# Nanobody mutations at the interface with a UPF0102 protein

The target is UPF0102 protein SAMN02745168_0660 from Eubacteriales.

Target sequence: MNKKLAGRWGEAQTAAWLRDRGWEILGANYRTRFGEVDLIASDGKFIAFVEVKLRKSAAFASAAEAVDRRKQARIRTCAELYLSVNDCSLQPRFDVAELYGEGPGTPCTIRYIEDAF

Starting nanobody, numbered sequentially along the chain: EVQLVESGGGVVQPGRSLRLSCAASGFSVSDGSMHWVRQAPGKGLEWIGNIFARGFTRYNPSLKSLVTISRDDSTNTLYLQMNSLRAEDTAIYYCARPEPGRLGLRDPKFFKYWGKGTLVTVSS

A model of the two together, with the target as the first chain:
């Protein structure tokens, strides 16, 4: 599976999942020289910077491959830049969406972790 | 022990400039977001702006052209430069920060650590 195509599929699934729950997608694939944020979303109270992780199944979900500290720092830096150039009064939050499935064209489930880091 | 101590307040004439300082101890000013907030007599708290850990700045749109926030990591000090001061800028000025790890908040309700404030009076 092409990792780039699988990643875009995972982001699309997560975006749809968030929209179904009343969130607005403010950005996708927000790239800076400091790193990238997969999704930026708002429910009117929070602005969430979301990392999307693809997993083949729960059986392969060895203990929460947490977003490592370097990735967390890059995501935080991207969020700082986003907030500095966009007038936003919402409370920032860093979330992780874990998608379990075999990829496009197959069912998936999402474990959504609010305030993950 | 986290401490924040503001200084540089006083009486200034309208049209003049003033730089306030906030000496921090117990943490590095570059570890997280640092904020300036003011409270005019009889008014609520007004957020002025912040400097993020990486040095990006953000300002209250109504004050953006009048203020600049900076810091000096070597002295662990936060600064607020105010220009073209007006009578309505008379206030107690505070430096503040949220809990570690809380990024980019503007609402002072979420700030955990506060200095005692420094009074700026703009009067002819």

All structures and binding effects described here are predicted by computation, and none has been measured.

## The target's helical face

The first candidate combines Phe52His in CDR2 with Gly104Met in CDR3. Phe52 rests against target Glu80, Leu83 and Ser84, while Gly104 grazes target Leu83 and Pro92. The pair is predicted to weaken binding greatly, so the starting design remains the parent, the design on which mutations are made. No reliable pose emerges. A more polar ring at 52 or crowding at 104 could be responsible.

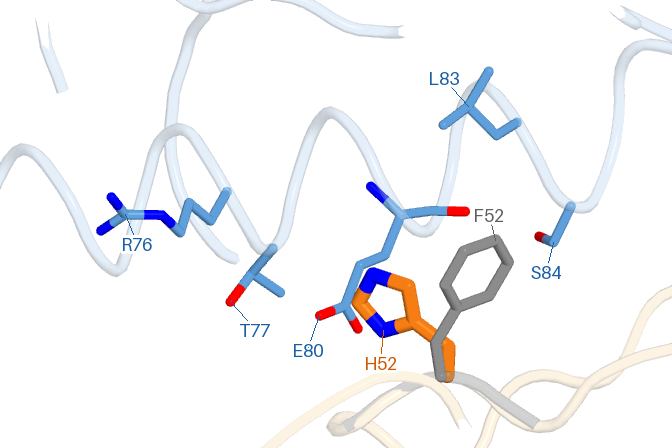
Phe52His is overlaid on the parent's pose near target Glu80, Leu83 and Ser84, with the old side chain gray, the new one orange and target residues blue. These views use one predicted model apiece and draw its polar contacts as dashes; the text follows the consensus of the predictions, so the two can differ.

Arg102Glu and Leu103Tyr come next. Arg102 only brushes target Gln91, whereas Leu103 sits among target Ala79, Glu80, Leu83 and Phe94. This candidate ranks lower and is dropped. Its placement is uncertain, but tyrosine may be too large and polar for that mostly hydrophobic patch.

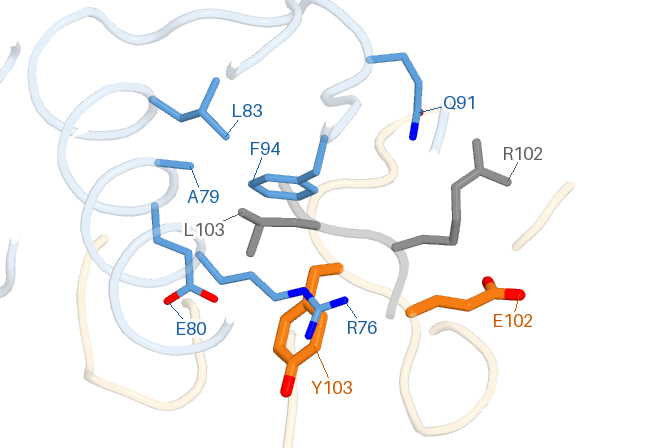
Leu103Tyr and Arg102Glu appear with target Ala79, Glu80, Leu83, Gln91 and Phe94.

## CDR2 along the helix and its end

Thr57Val alters a residue in marginal contact with target Ser84. The prediction is essentially unchanged, and the parent stays. Valine is equally peripheral, suggesting that the threonine hydroxyl contributes little. Binder Leu103 loses contact with target Ala79 at no evident cost.

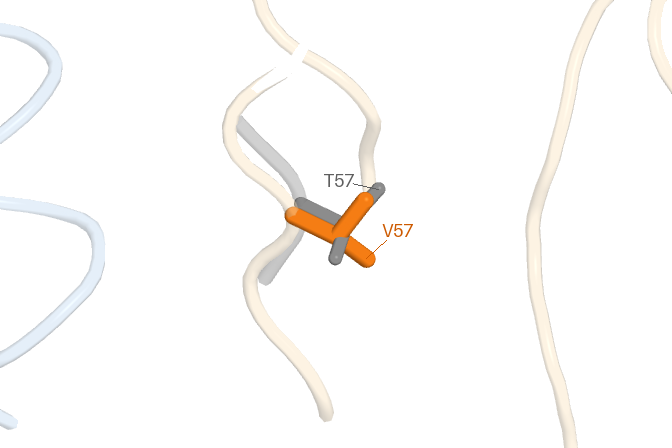
Thr57Val is shown with no target residue near enough to draw.

Arg58Tyr replaces a side chain that hydrogen-bonds to the backbone of target Cys88, in the loop after the helix. The modelled interaction gets much weaker, and the mutation is discarded. No dependable pose is available, though a rigid ring may fit poorly where arginine can bend.

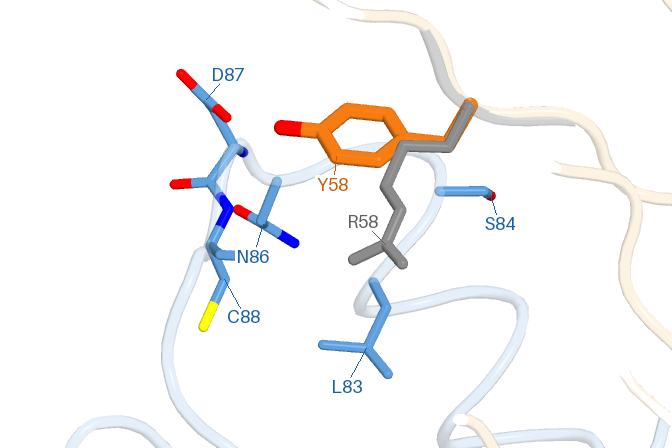
Arg58Tyr is superimposed on the parent's pose beside target Leu83, Asn86, Asp87 and Cys88.

Ala53Thr is paired with Phe56Leu. Ala53 lightly touches target Glu80, and Phe56 lies against target Phe34, Glu80 and Leu81. The candidate comes out behind in the prediction and is not kept. It cannot be placed with confidence. Leucine plausibly covers the hydrophobic patch less well than a flat aromatic ring, although the branched threonine could also interfere.

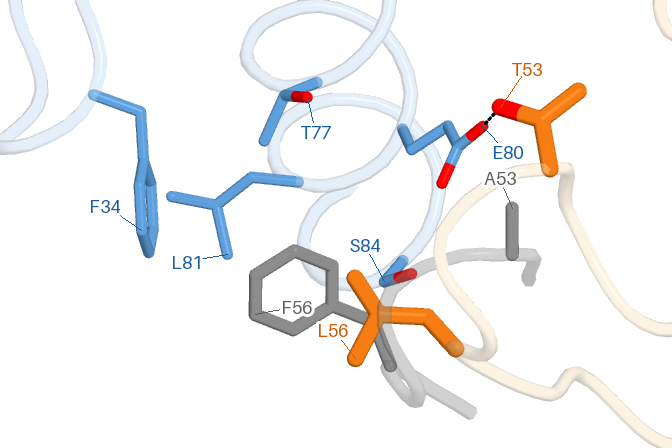
Phe56Leu and Ala53Thr are drawn with target Phe34, Glu80 and Leu81.

Arg54Gly removes a side chain that hydrogen-bonds to target Thr77 and leans on both Thr77 and Glu80. It ranks about level with the parent, which is retained. Only the backbone hydrogen bond to target Glu80 survives, so the arginine's other contacts appear to bring little net benefit.

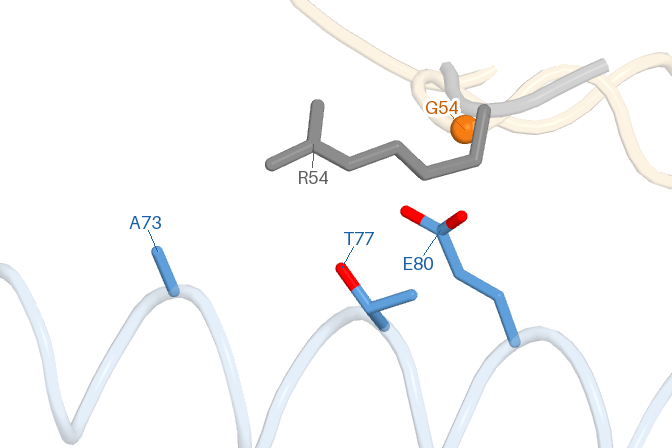
Arg54Gly is shown near target Ala73, Thr77 and Glu80.

Arg58Ser with Arg102Glu changes the residues that, respectively, bond to the backbone of target Cys88 and skim target Gln91. Predicted binding hardly moves, and neither mutation is adopted. Ser58 just reaches target Leu83 and Ser84, Glu102 has no stable contact, and binder Arg106 takes over the bond to Cys88. Arginine thus seems dispensable at both sites, which points to the tyrosines as the likelier trouble in the earlier candidates.

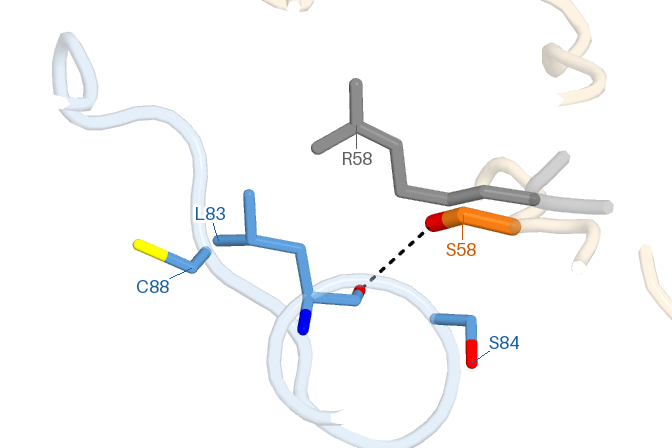
Arg58Ser appears beside target Leu83, Ser84 and Cys88.

Arg54Thr and Phe56Ser together alter the contacts with target Thr77 and Glu80 and with the neighboring Phe34 and Leu81. They are predicted to impair binding and are set aside. The pose is unresolved, but since position 54 tolerates glycine, loss of the Phe56 ring is the more probable cause.

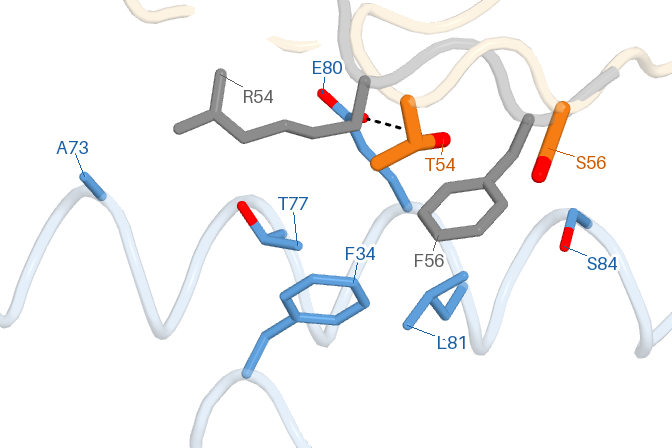
Arg54Thr and Phe56Ser are shown with target Phe34, Thr77, Glu80 and Leu81.

## The target's loop and the adjoining helix

Leu105Asn changes a CDR3 residue lying against target Gln91 and Pro92. The modelled interaction gets much stronger, and this candidate becomes the parent. Asn105 hydrogen-bonds to the backbone of target Cys88 and Leu90 and contacts Ser89 and Pro92, while binder Arg58 gives up its bond to Cys88. The short amide probably satisfies exposed backbone groups in the loop, which leucine cannot do.

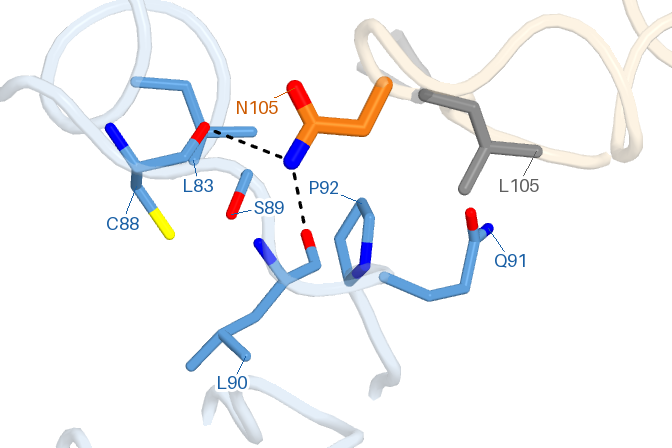
Leu105Asn is drawn with target Cys88, Ser89, Leu90, Gln91 and Pro92.

On this parent, Phe52Leu replaces the ring spanning target Glu80, Leu83 and Ser84. The candidate ranks far lower, so Phe52 stays. Leucine reaches only Glu80, and binder Phe56 loses its contacts with target Phe34 and Glu80. New bonds from binder Arg58 to the target backbone do not compensate. The ring at 52 seems both to cover the helix and to keep its CDR2 neighbors seated.

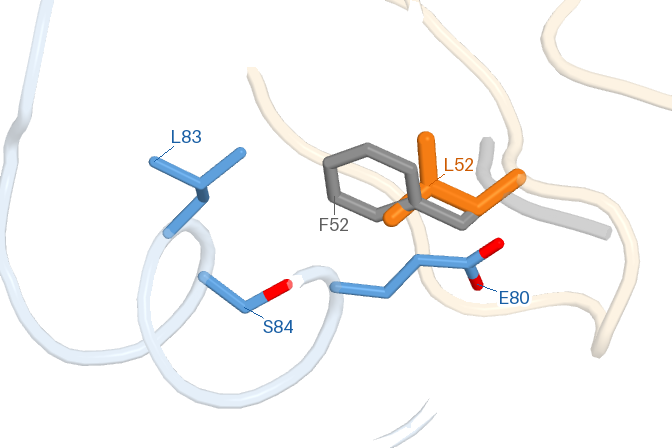
Phe52Leu is shown with target Glu80, Leu83 and Ser84.

Arg106Trp exchanges a residue that forms a salt bridge with target Asp87 and touches Ser89. It is predicted to weaken binding and is not carried forward. Tryptophan lies against target Ser89 and Leu90, and CDR2 contacts rearrange, with binder Arg54 losing its backbone bond to target Glu80. Either the lost charge pairing or this shift may outweigh the new packing.

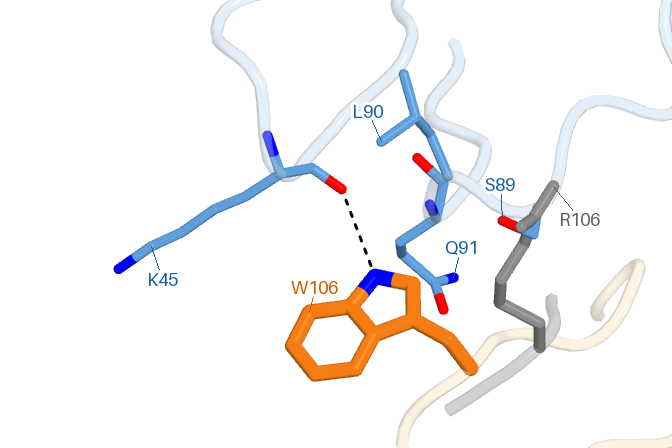
Arg106Trp appears near target Ser89, Leu90 and Gln91, with the parent laid onto the new pose.

## The CDR2 tip and the CDR3 contacts

Phe56Asn is combined with Gly104Asn. Phe56 covers target Phe34, Glu80 and Leu81, and Gly104 grazes target Gln91 and Pro92. The candidate comes out far behind in the prediction and is dropped. No trustworthy pose results. A polar amide is presumably a poor substitute for the ring, though the change at 104 may contribute.

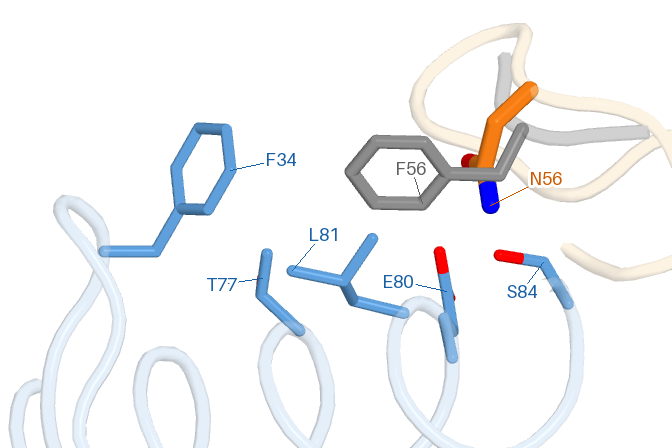
Phe56Asn is overlaid on the parent's pose near target Phe34, Glu80 and Leu81.

Arg54Leu accompanies Arg106Thr. In this parent Arg54 touches target Phe34 and hydrogen-bonds to Thr77 and Glu80, while Arg106 pairs with target Asp87. The mutations are predicted to impair binding severely, and the parent stands. Leu54 keeps only a contact with Thr77, and Thr106 bonds to the backbone of target Ser89. Losing both the Glu80 backbone bond and the salt bridge may explain the drop.

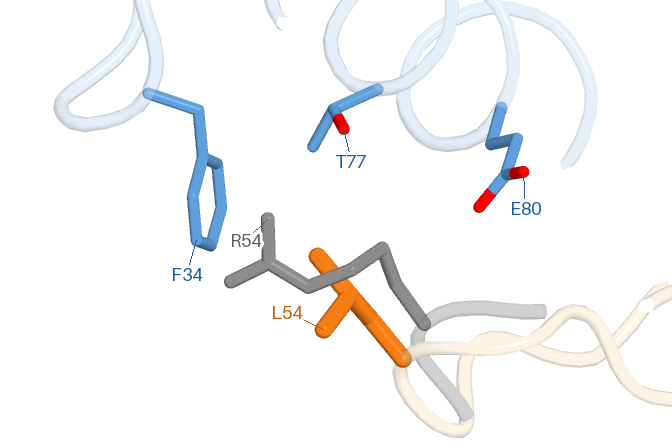
Arg54Leu is drawn with target Phe34, Thr77 and Glu80.

Arg54Ala, alone, shortens the same side chain on target Phe34, Thr77 and Glu80. It ranks higher and joins Asn105 in the parent. Ala54 preserves the backbone bond to Glu80, and binder Asn105 gains one to the backbone of target Ser89. The contacts do not fully explain the gain. Alanine may avoid the cost of ordering a long side chain while being less flexible than glycine, which was neutral in an earlier parent.

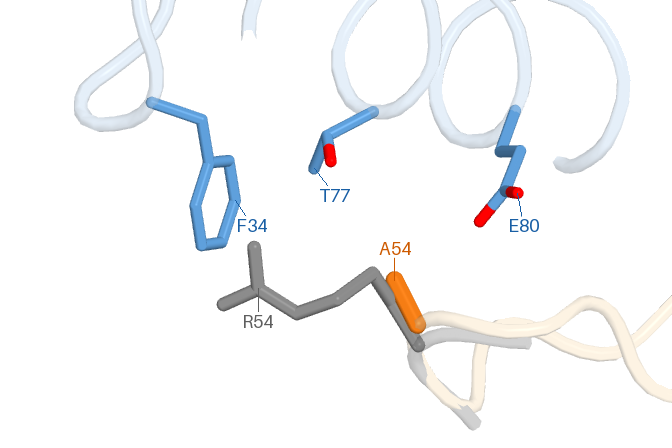
Arg54Ala is drawn with target Phe34, Thr77 and Glu80.

## Both sides of the helix–loop junction

Thr57Ser is tried with Arg106Trp. Thr57 scarcely meets target Ser84, and Arg106 holds the salt bridge to target Asp87. The modelled interaction gets weaker, so neither is kept. Ser57 remains peripheral, Trp106 lies along target Asp87, Cys88 and Ser89, and binder Asn105 loses its bond to Ser89. Tryptophan is the likely cause, given its similar effect alone.

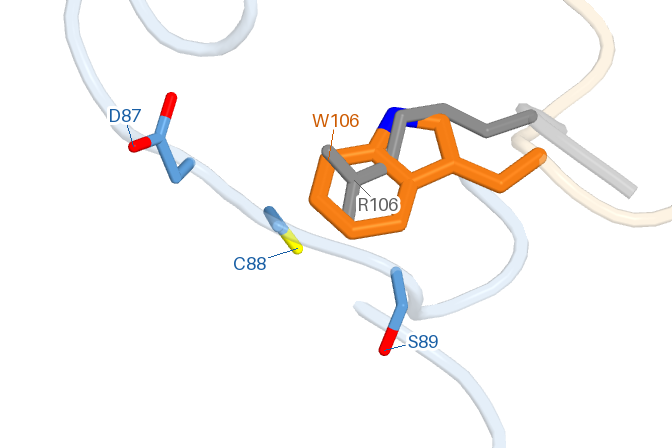
Arg106Trp is shown beside target Asp87, Cys88 and Ser89.

Phe52Lys and Gly101Trp replace the ring on target Glu80, Leu83 and Ser84 and a glycine whose backbone bonds to target Arg76. This candidate ranks far lower and is discarded. Its pose is uncertain. The result fits a need for phenylalanine at 52, but bulk at 101 could also disturb CDR3.

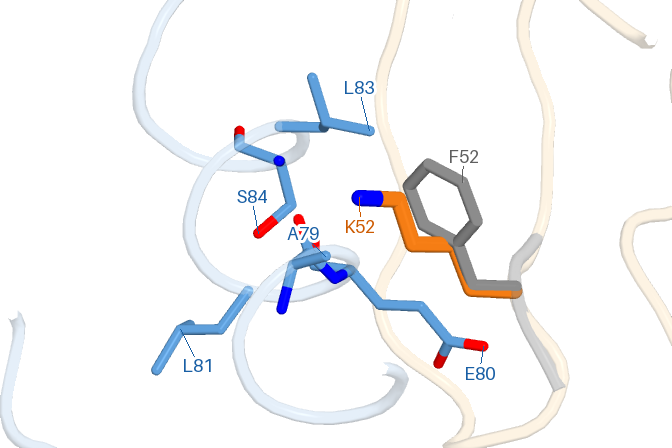
Phe52Lys is superimposed on the parent's pose near target Glu80, Leu83 and Ser84.

Arg58Lys is paired with Gly104Ala. By now Arg58 only brushes target Leu83, Ser84 and Cys88, and Gly104 skims target Pro92. The pair is predicted to strengthen binding, and both are kept. Lys58 hydrogen-bonds to the backbone of target Leu83, Asn86 and Cys88, while Ala104 stays marginal. Binder Leu103 gains a backbone bond to target Gln91, and binder Asn105 gains contact with target Leu83 and a bond to Cys88, but loses its Ser89 bond. Binder Arg106 loses its salt bridge. Lysine's ammonium group may suit the carbonyls at the helix end, or alanine may reposition CDR3, and the two effects cannot be separated.

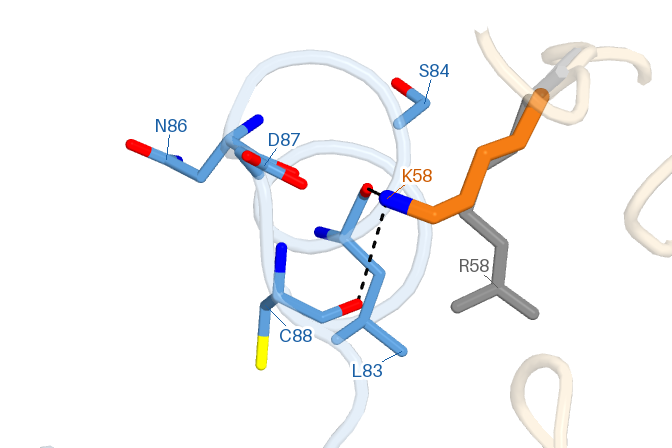
Arg58Lys appears with target Leu83, Asn86, Asp87 and Cys88.

## The whole interface

The best design carries Arg54Ala, Arg58Lys, Gly104Ala and Leu105Asn. It comes out far ahead of the start in the prediction, with a confidently modelled interface.

Final sequence: EVQLVESGGGVVQPGRSLRLSCAASGFSVSDGSMHWVRQAPGKGLEWIGNIFAAGFTKYNPSLKSLVTISRDDSTNTLYLQMNSLRAEDTAIYYCARPEPGRLANRDPKFFKYWGKGTLVTVSS

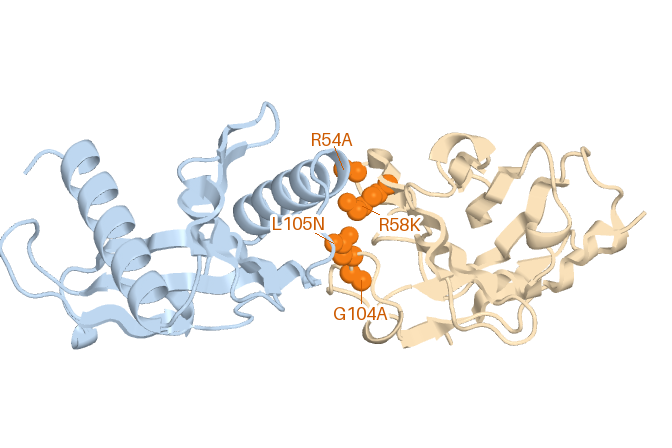
The final complex shows the target in pale blue, the binder in pale orange and side chains that differ from the start as orange spheres.

On the target's helix, the predictions favor hydrophobic cover: binder Phe52 over target Glu80, Leu83 and Ser84, binder Phe56 against target Phe34 and Leu81, and binder Leu103 reaching target Phe94. Only Phe52 is tested in isolation. At the helix end and the following loop, they favor side chains that hydrogen-bond to the target backbone, most clearly Asn105, and also Lys58 in company with Ala104. At binder position 54 they favor a small alanine that keeps the backbone bond to target Glu80.

The predictions argue against replacing either phenylalanine with smaller or polar residues, and against tyrosine at 58 and probably at 103. They also prefer arginine to tryptophan at 106, although its salt bridge appears dispensable.